The target was an AsnC family transcriptional regulator from Phyllobacteriaceae: MKTVFVQLQCVPGQTYAVADELYEREVASELYSTSGDYDLMMKIYIEDDVDIGKFINENVANVPGIVRSLTTLTFKAF

Starting antibody Fv, with heavy (HC) and light (LC) chains each numbered sequentially: VH: QVQLVQSGAEVKKPGASVKVSCKAFGYTFTDHYMHWVRQAPGQGLEWVGWISPSTGRTRYAQKFQGRVTMTRDTSISTAYMELSRLRSDDTAVYYCARNDIFLLGGIVSWGQGTMVTVSS VL: DIQMTQSPSSVSASVGDRVTIACQASQYSNGFYNWYQQRPGKAPQLLIYAISLLHSGVPSRFSGSGSGTDFTLTINSLQPEDFATYYCQQRKKGVYTFGGGTKLEIK

Computed backbone of the complex, before any changes:
């Protein structure tokens, strides 16, 4: 399993609609409302043999109401 | 403070229907799903289904498919569960319960329960 | 639908004991496993979500673990208020399924 963090900036007023869709897709292992430049932070577990970019495009980036995203890969958990 | 207030106890005959209401307080009603969970006397928890108050979309446990209808009225922050063709083994306490999508669907608030008794 | 097999159905223990309760799901679900506590005459309360994350206000003596279809709730140093019934629960494709419950009784 690979751990990936994704931060999402949402269209104003649509943060809960985006969060709701991600919840229903069952893609996030943790999901937070955040302050700052981004509105949502999510943690995803992706299987080792899965293309991360393709997974994000197919399961996350196509959610209506996302303005931009930042994907952060991880190397090691401490 | 989050509070879910349910309608009062019901006594029904087999074959009848029951409609239980659940009024929500202390949070934005459309932000989270409303679940219905029942518990027969001395028994475990049994999930009946959920409704999304924002969209009206529902999901029901297979056991209740065709007998249960969940609705909501967002103008009064109230959810409803109607169970039809009642039989004696539907006797239970029926809880409405709110999940939290930021707890990945964990159920965090429960109503006081509505006892539904089905007897001849 | 999914089935959740919870064991044991009951357990007797003393204050201070360590208790472990197990659940097994009939189908894999990636991390959507929760634990609830129900005291007699009360509605259930969330203890743990996402396998191992403690809900706000839950004492650290409660912990969750598991992988695949097998997961556990552990109570370290049992307290008098912990005598209750415990339920595991899985979510998959929007469907919620509860385990049969484990009644924890004072010895």
């Amino acid at each position: 399993m690979k751990t990936v963090f994704v931060q999402l900036q949402c269209v104003p007023g649509q943060t809960y609609a985006v969060a709701d869709e991600l919840y229903e897709r069952e893609v996030a292992s943790e999901l937070y409302s955040t302050s700052g430049d981004y509105d949502l932070m999510m943690k995803i577990y992706i299987e080792d043999d899965v293309d991360i970019g393709k997974f994000i495009n197919e399961n996350v980036a196509n959610v209506p109401g996302i303005v931009r995203s930042l994907t952060t890969l991880t190397f090691k958990a401490f | 403070q989050v509070q879910l207030v349910q309608s009062g106890a019901e006594v029904k005959k087999p074959g009848a229907s029951v409609k239980v209401s659940c009024k929500a307080f202390g949070y934005t009603f459309t932000d989270h799903y409303m679940h219905w969970v029942r518990q027969a006397p001395g028994q475990g928890l049994e999930w009946v289904g959920w409704i999304s108050p924002s969209t009206g979309r529902t999901r029901y446990a297979q056991k209740f498919q065709g007998r249960v209808t969940m609705t909501r009225d967002t103008s009064i922050s109230t959810a409803y569960m109607e169970l039809s063709r009642l039989r004696s083994d539907d006797t239970a306490v029926y809880y409405c319960a709110r999940n939290d999508i930021f707890l990945l669907g964990g159920i965090v608030s429960w109503g006081q329960g509505t006892m539904v008794t089905v007897s001849s | 639908d999914i089935q959740m097999t919870q064991s044991p159905s009951s357990v007797s223990a003393s204050v201070g004991d360590r208790v472990t309760i197990a659940c097994q799901a009939s189908q894999y679900s990636n991390g959507f496993y929760n634990w609830y506590q129900q005291r007699p005459g009360k509605a259930p309360q969330l203890l743990i979500y996402a396998i191992s994350l403690l809900h706000s206000g839950v004492p650290s003596r409660f912990s969750g673990s598991g992988s695949g279809t097998d997961f556990t709730l552990t109570i370290n140093s049992l307290q008098p208020e912990d005598f209750a019934t415990y339920y595991c629960q899985q979510r998959k494709k929007g469907v919620y399924t509860f385990g049969g419950g484990t009644k924890l009784e004072i010895k």

Every structure and binding outcome described here was computed rather than measured.

HC Asn99→Trp was predicted to reduce affinity sharply relative to the starting design, which remained the lead. In CDR-H3, the asparagine had hydrogen-bonded to target Tyr23, whereas the mutant could not be placed reliably on the target. The indole was probably too bulky for this site.

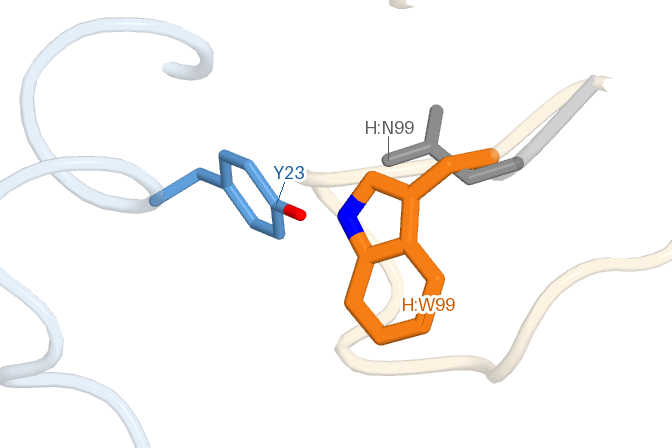
HC Asn99→Trp overlaid on the earlier pose beside target Tyr23, with the old side chain gray, the new one orange and target residues blue. Only one of the repeated predictions is pictured each time, with dashes for its possible hydrogen bonds; the text counts only contacts that most of the models share.

LC Phe32→Tyr yielded a binder expected to grip more firmly, and it became the current lead. The CDR-L1 ring still rested against target Glu26, and the tyrosine added hydrogen bonds to the backbone of target Glu26, Val27 and Ala28. A polar group may suit this exposed backbone better than a bare phenyl ring.

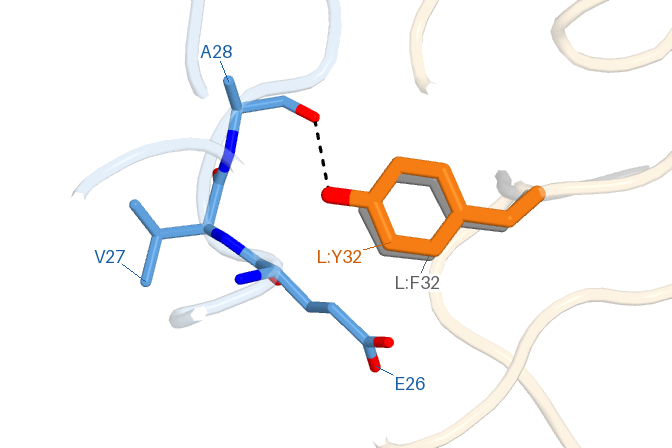
LC Phe32→Tyr with target Glu26, Val27 and Ala28.

Checked in silico, LC Tyr32→Asn looked about equal to the current lead, and tyrosine was retained. Asparagine kept neither the backbone hydrogen bonds nor the packing against target Glu26, so the contacts did not explain why it was tolerated.

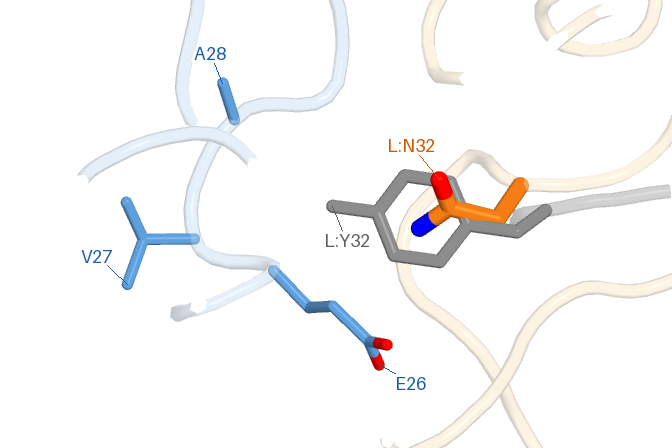
LC Tyr32→Asn with target Glu26, Val27 and Ala28.

When HC Ile101→Leu was examined, predicted binding was greatly diminished. The CDR-H3 isoleucine had lain against Ala19 and Tyr23 on the target helix, and leucine gave no dependable binding mode. Because the two residues match in size and are similarly hydrophobic, the fit probably depended on where the side chain branched.

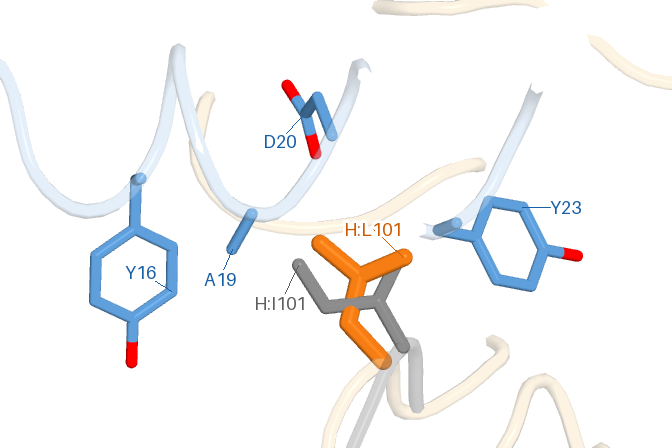
HC Ile101→Leu overlaid on the earlier pose, with target Tyr16, Ala19, Asp20 and Tyr23.

For HC Tyr33→Thr with HC Ile101→Arg, the computed change in binding was a large decrease. The CDR-H1 tyrosine had covered target Asp20, Tyr23 and Glu24 and hydrogen-bonded to the last, while the mutant had no well-defined placement. Either losing that ring or putting a charge on the isoleucine's nonpolar patch could have been responsible.

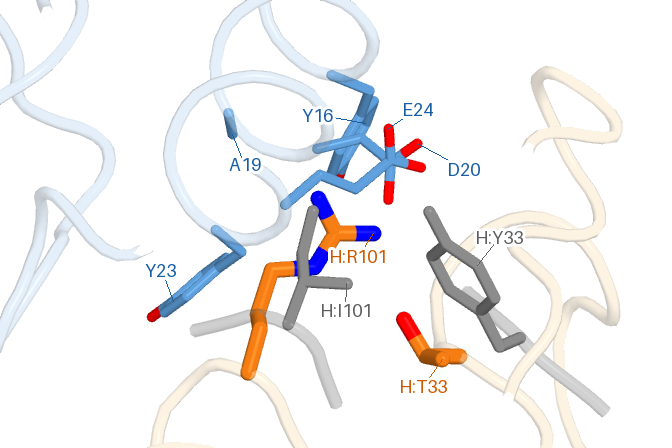
HC Tyr33→Thr and HC Ile101→Arg with target Tyr16, Ala19, Asp20, Tyr23 and Glu24.

The HC Ser52→Tyr mutant was predicted to bind better and became the current lead. Serine in CDR-H2 had made no lasting contact, but tyrosine reached target Asp20. HC Arg57 also gained a salt bridge to that aspartate, while HC Tyr33 lost its packing against target Glu24. The larger side chain plausibly filled a gap beside the helix.

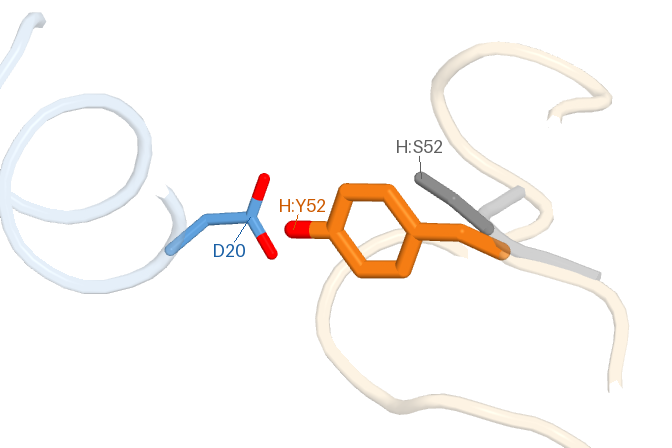
HC Ser52→Tyr with target Asp20.

HC Arg57→Lys with HC Ile101→Arg was predicted to be strongly affinity-reducing. HC Arg57 had formed salt bridges with target Asp20 and Glu24, and HC Ile101 had contacted target Ala19, Asp20 and Tyr23. The mutant gave no reliable complex. The loss was consistent with a need for isoleucine at HC 101, although neither replacement was tested alone.

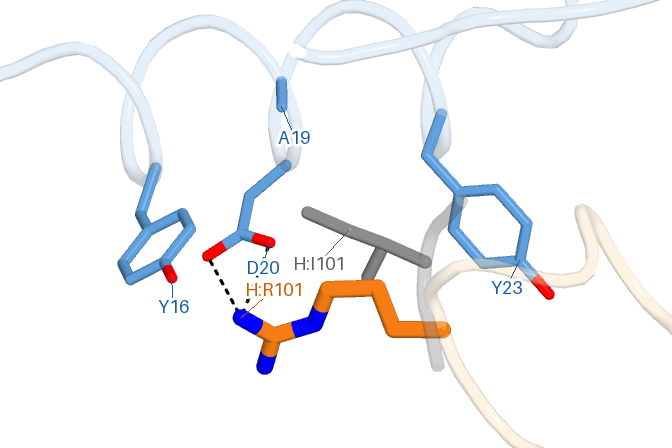
HC Ile101→Arg with target Tyr16, Ala19, Asp20 and Tyr23.

HC Phe102→Tyr yielded a binder modelled to hold the target less firmly than the current lead. Both CDR-H3 rings contacted target Tyr16, Ala19, Leu31, Tyr32, Ser33 and Leu40, between helix and strands. However, target Asp20 lost its packing with HC Tyr33 and its salt bridge with HC Arg57. A hydroxyl may have been awkward to accommodate in this largely nonpolar pocket.

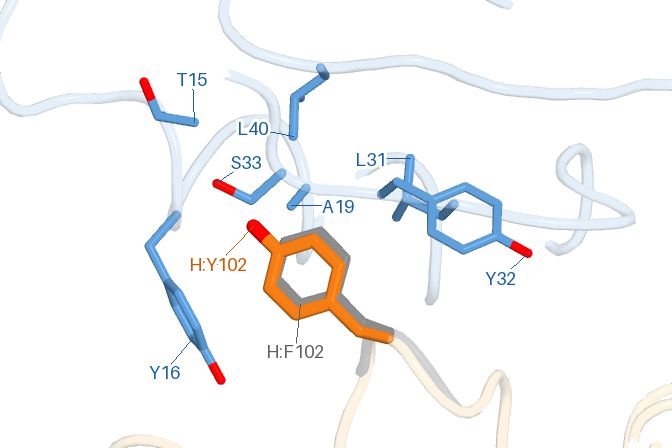
HC Phe102→Tyr with target Thr15, Tyr16, Ala19, Leu31, Tyr32, Ser33 and Leu40.

In silico, LC Lys92→Glu appeared to make little difference, and it was not adopted. The CDR-L3 lysine had only grazed target Glu26, and glutamate put a like charge nearby. The position was probably too peripheral for its charge to matter much.

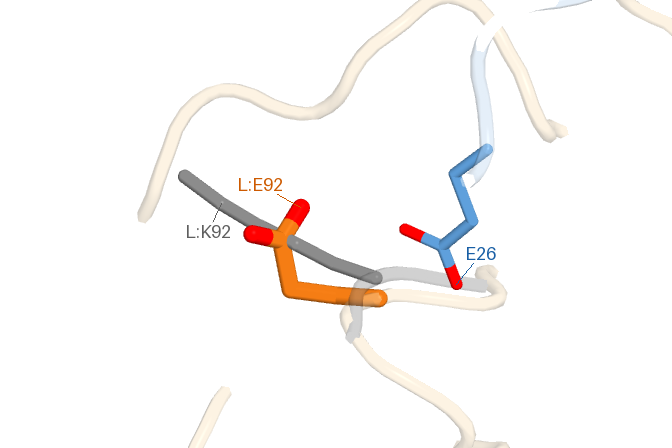
LC Lys92→Glu with target Glu26.

HC Gly105→Val was examined next, and predicted binding fell steeply. The CDR-H3 glycine had only brushed target Tyr23, yet valine left the binder without a credible placement. The loop may have needed the small size or backbone freedom of glycine.

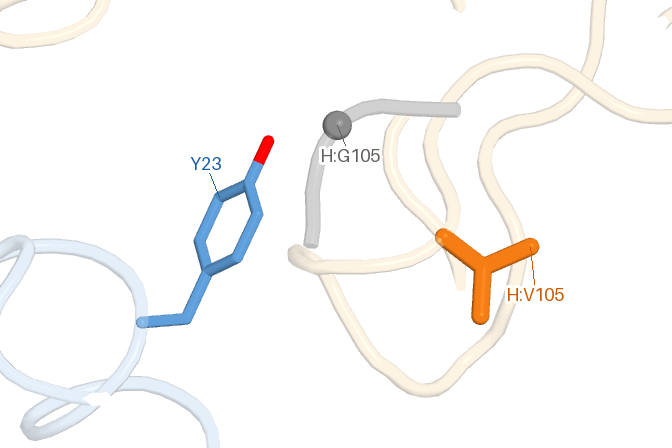
HC Gly105→Val overlaid on the earlier pose, with target Tyr23.

For HC Asn99→Val with LC Gly94→Asn, the computed change in binding was an increase, and both entered the current lead. Valine gave up the hydrogen bond to target Tyr23 and scarcely reached it, while the CDR-L3 asparagine kept the backbone hydrogen bond that glycine had made to target Glu26. These contacts did not account for the gain, and neither replacement could be credited alone.

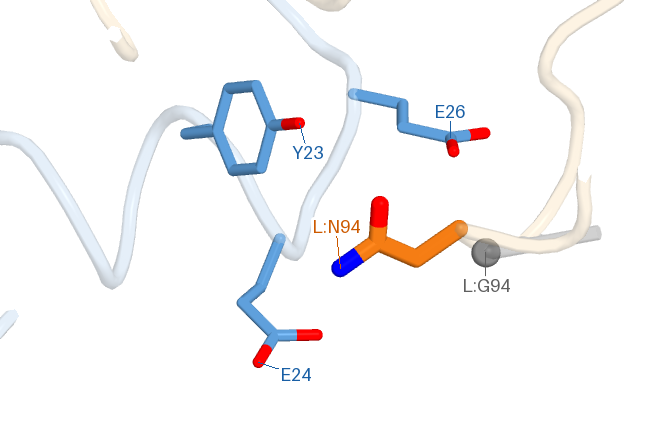
LC Gly94→Asn with target Tyr23, Glu24 and Glu26.

The HC Phe102→Ser mutant was predicted to bind far worse and was dropped. Serine made no stable contact in the pocket the ring had filled, and LC Leu53 lost contact with target Glu30. New contacts from HC Tyr33 and LC Asn94 to target Glu24 apparently could not offset the lost hydrophobic burial.

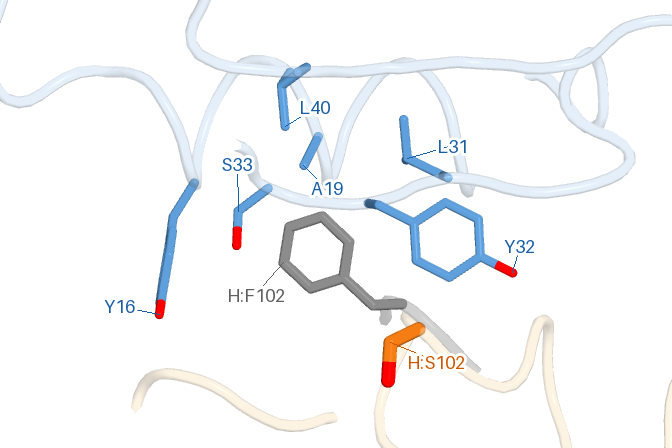
HC Phe102→Ser with target Tyr16, Ala19, Leu31, Tyr32, Ser33 and Leu40.

LC Tyr32→Arg was predicted to lower affinity greatly. Like tyrosine, arginine lay against target Glu26 and hydrogen-bonded to the backbone of target Glu26 and Ala28, while LC Asn94 gained a bond to the backbone of target Glu24. The contacts left the loss unexplained, although arginine's charge or flexibility may have carried a cost.

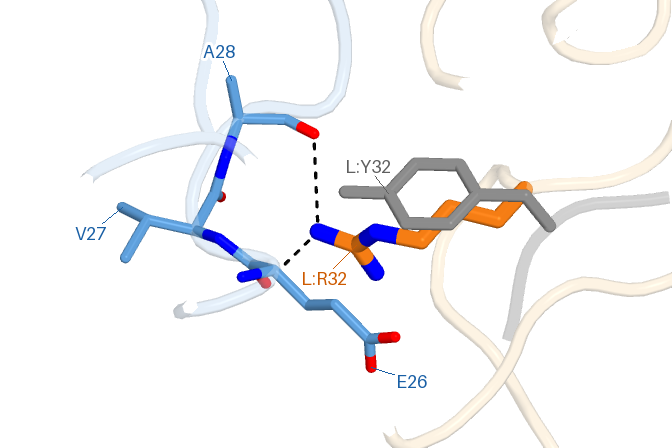
LC Tyr32→Arg with target Glu26, Val27 and Ala28.

HC Tyr52→Lys with HC Phe102→Leu yielded a binder expected to grip far less firmly than the current lead. Lysine traded packing against target Asp20 for salt bridges to it and to target Glu24, while HC Arg57 lost its bridge to that aspartate. In the pocket, leucine reached only target Leu31. Contacts were gained elsewhere with target Glu24 and Val27. An underfilled pocket was a plausible cause, given the serine result, but a cost from the lysine could not be excluded.

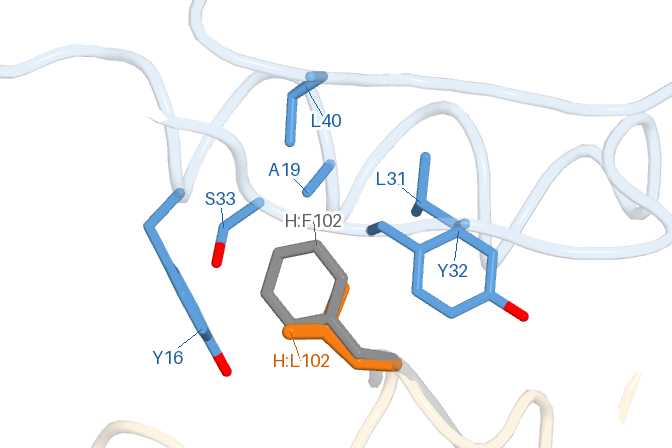
HC Phe102→Leu with target Tyr16, Ala19, Leu31, Tyr32, Ser33 and Leu40.

Checked in silico, LC Tyr32→Phe looked like a downgrade. Packing against target Glu26 persisted, but the hydrogen bonds to the backbone of target Glu26 and Ala28 disappeared. Together with the asparagine and arginine mutants, this suggested a preference for a polar, uncharged side chain.

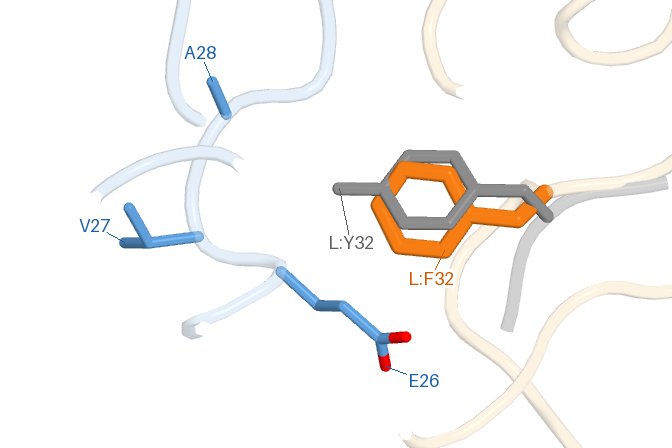
LC Tyr32→Phe with target Glu26, Val27 and Ala28.

When LC Tyr96→His was examined, predicted binding was essentially unaffected, and the current lead stood. In CDR-L3, histidine lost the tyrosine's hydrogen bond to target Tyr23 and made only glancing contact. A new hydrogen bond from LC Asn94 to target Glu24 may have compensated.

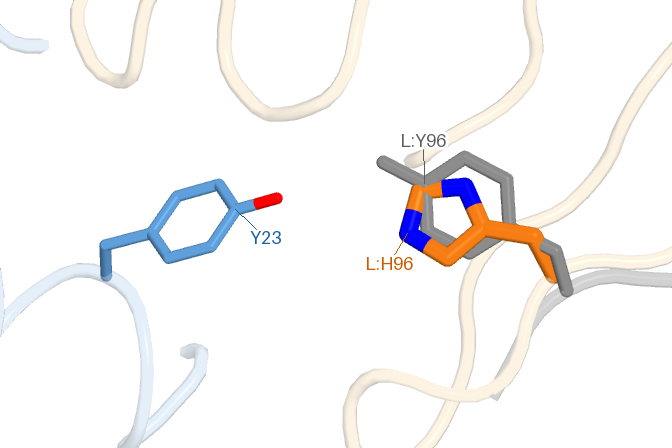
LC Tyr96→His with target Tyr23.

For HC Leu104→Phe, the computed change in binding was a large decrease. The CDR-H3 leucine had rested on Ser29 in a target strand, and the mutant had no trustworthy bound arrangement. The larger, rigid ring probably did not fit there.

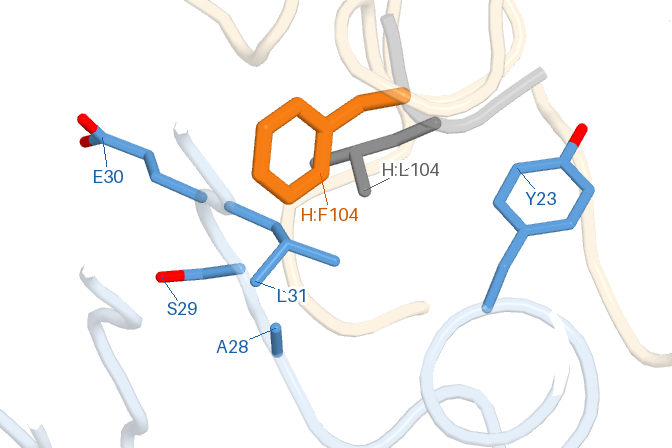
HC Leu104→Phe with target Tyr23, Ala28, Ser29, Glu30 and Leu31.

The best design overall carried HC Ser52→Tyr, HC Asn99→Val, LC Phe32→Tyr and LC Gly94→Asn. Its interface was modelled with confidence, and it was predicted to bind far better than the starting design.

Its sequence was: VH: QVQLVQSGAEVKKPGASVKVSCKAFGYTFTDHYMHWVRQAPGQGLEWVGWIYPSTGRTRYAQKFQGRVTMTRDTSISTAYMELSRLRSDDTAVYYCARVDIFLLGGIVSWGQGTMVTVSS VL: DIQMTQSPSSVSASVGDRVTIACQASQYSNGYYNWYQQRPGKAPQLLIYAISLLHSGVPSRFSGSGSGTDFTLTINSLQPEDFATYYCQQRKKNVYTFGGGTKLEIK

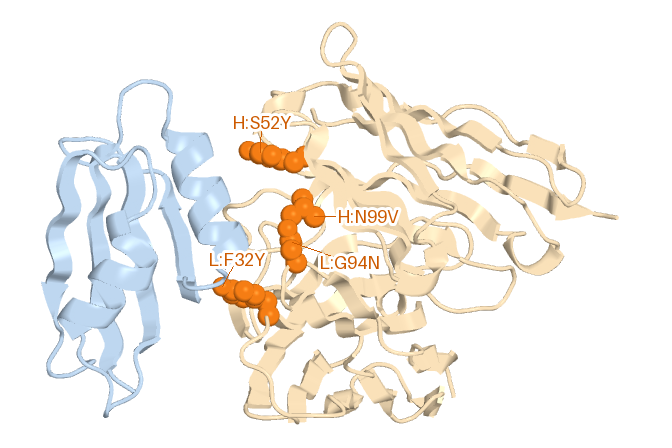
The final complex, with the target pale blue, the binder pale orange and side chains that differ from the start as orange spheres.

Overall, the predictions favored a closely fitted hydrophobic CDR-H3, with HC Ile101 against the target helix, HC Phe102 in the pocket between helix and strands, and HC Leu104 on target Ser29. Beside this core, they favored tyrosines at HC 33 and 52 and arginine at HC 57 facing target Asp20 and Glu24. Target Glu26 was engaged by a salt bridge from LC Arg91, by the backbone of LC Lys93 and LC Asn94, and by LC Tyr32, where a neutral polar residue fared best. HC Val99 and LC Asn94 were supported only as a pair, while LC 92 and 96 tolerated the replacements tried. The predictions argued against added bulk at HC 104 or 105, tryptophan at HC 99, altered branching at HC 101, a smaller or hydroxylated residue at HC 102, and phenylalanine or arginine at LC 32. Arginine at HC 101 was also disfavored, though it was tested only in combination.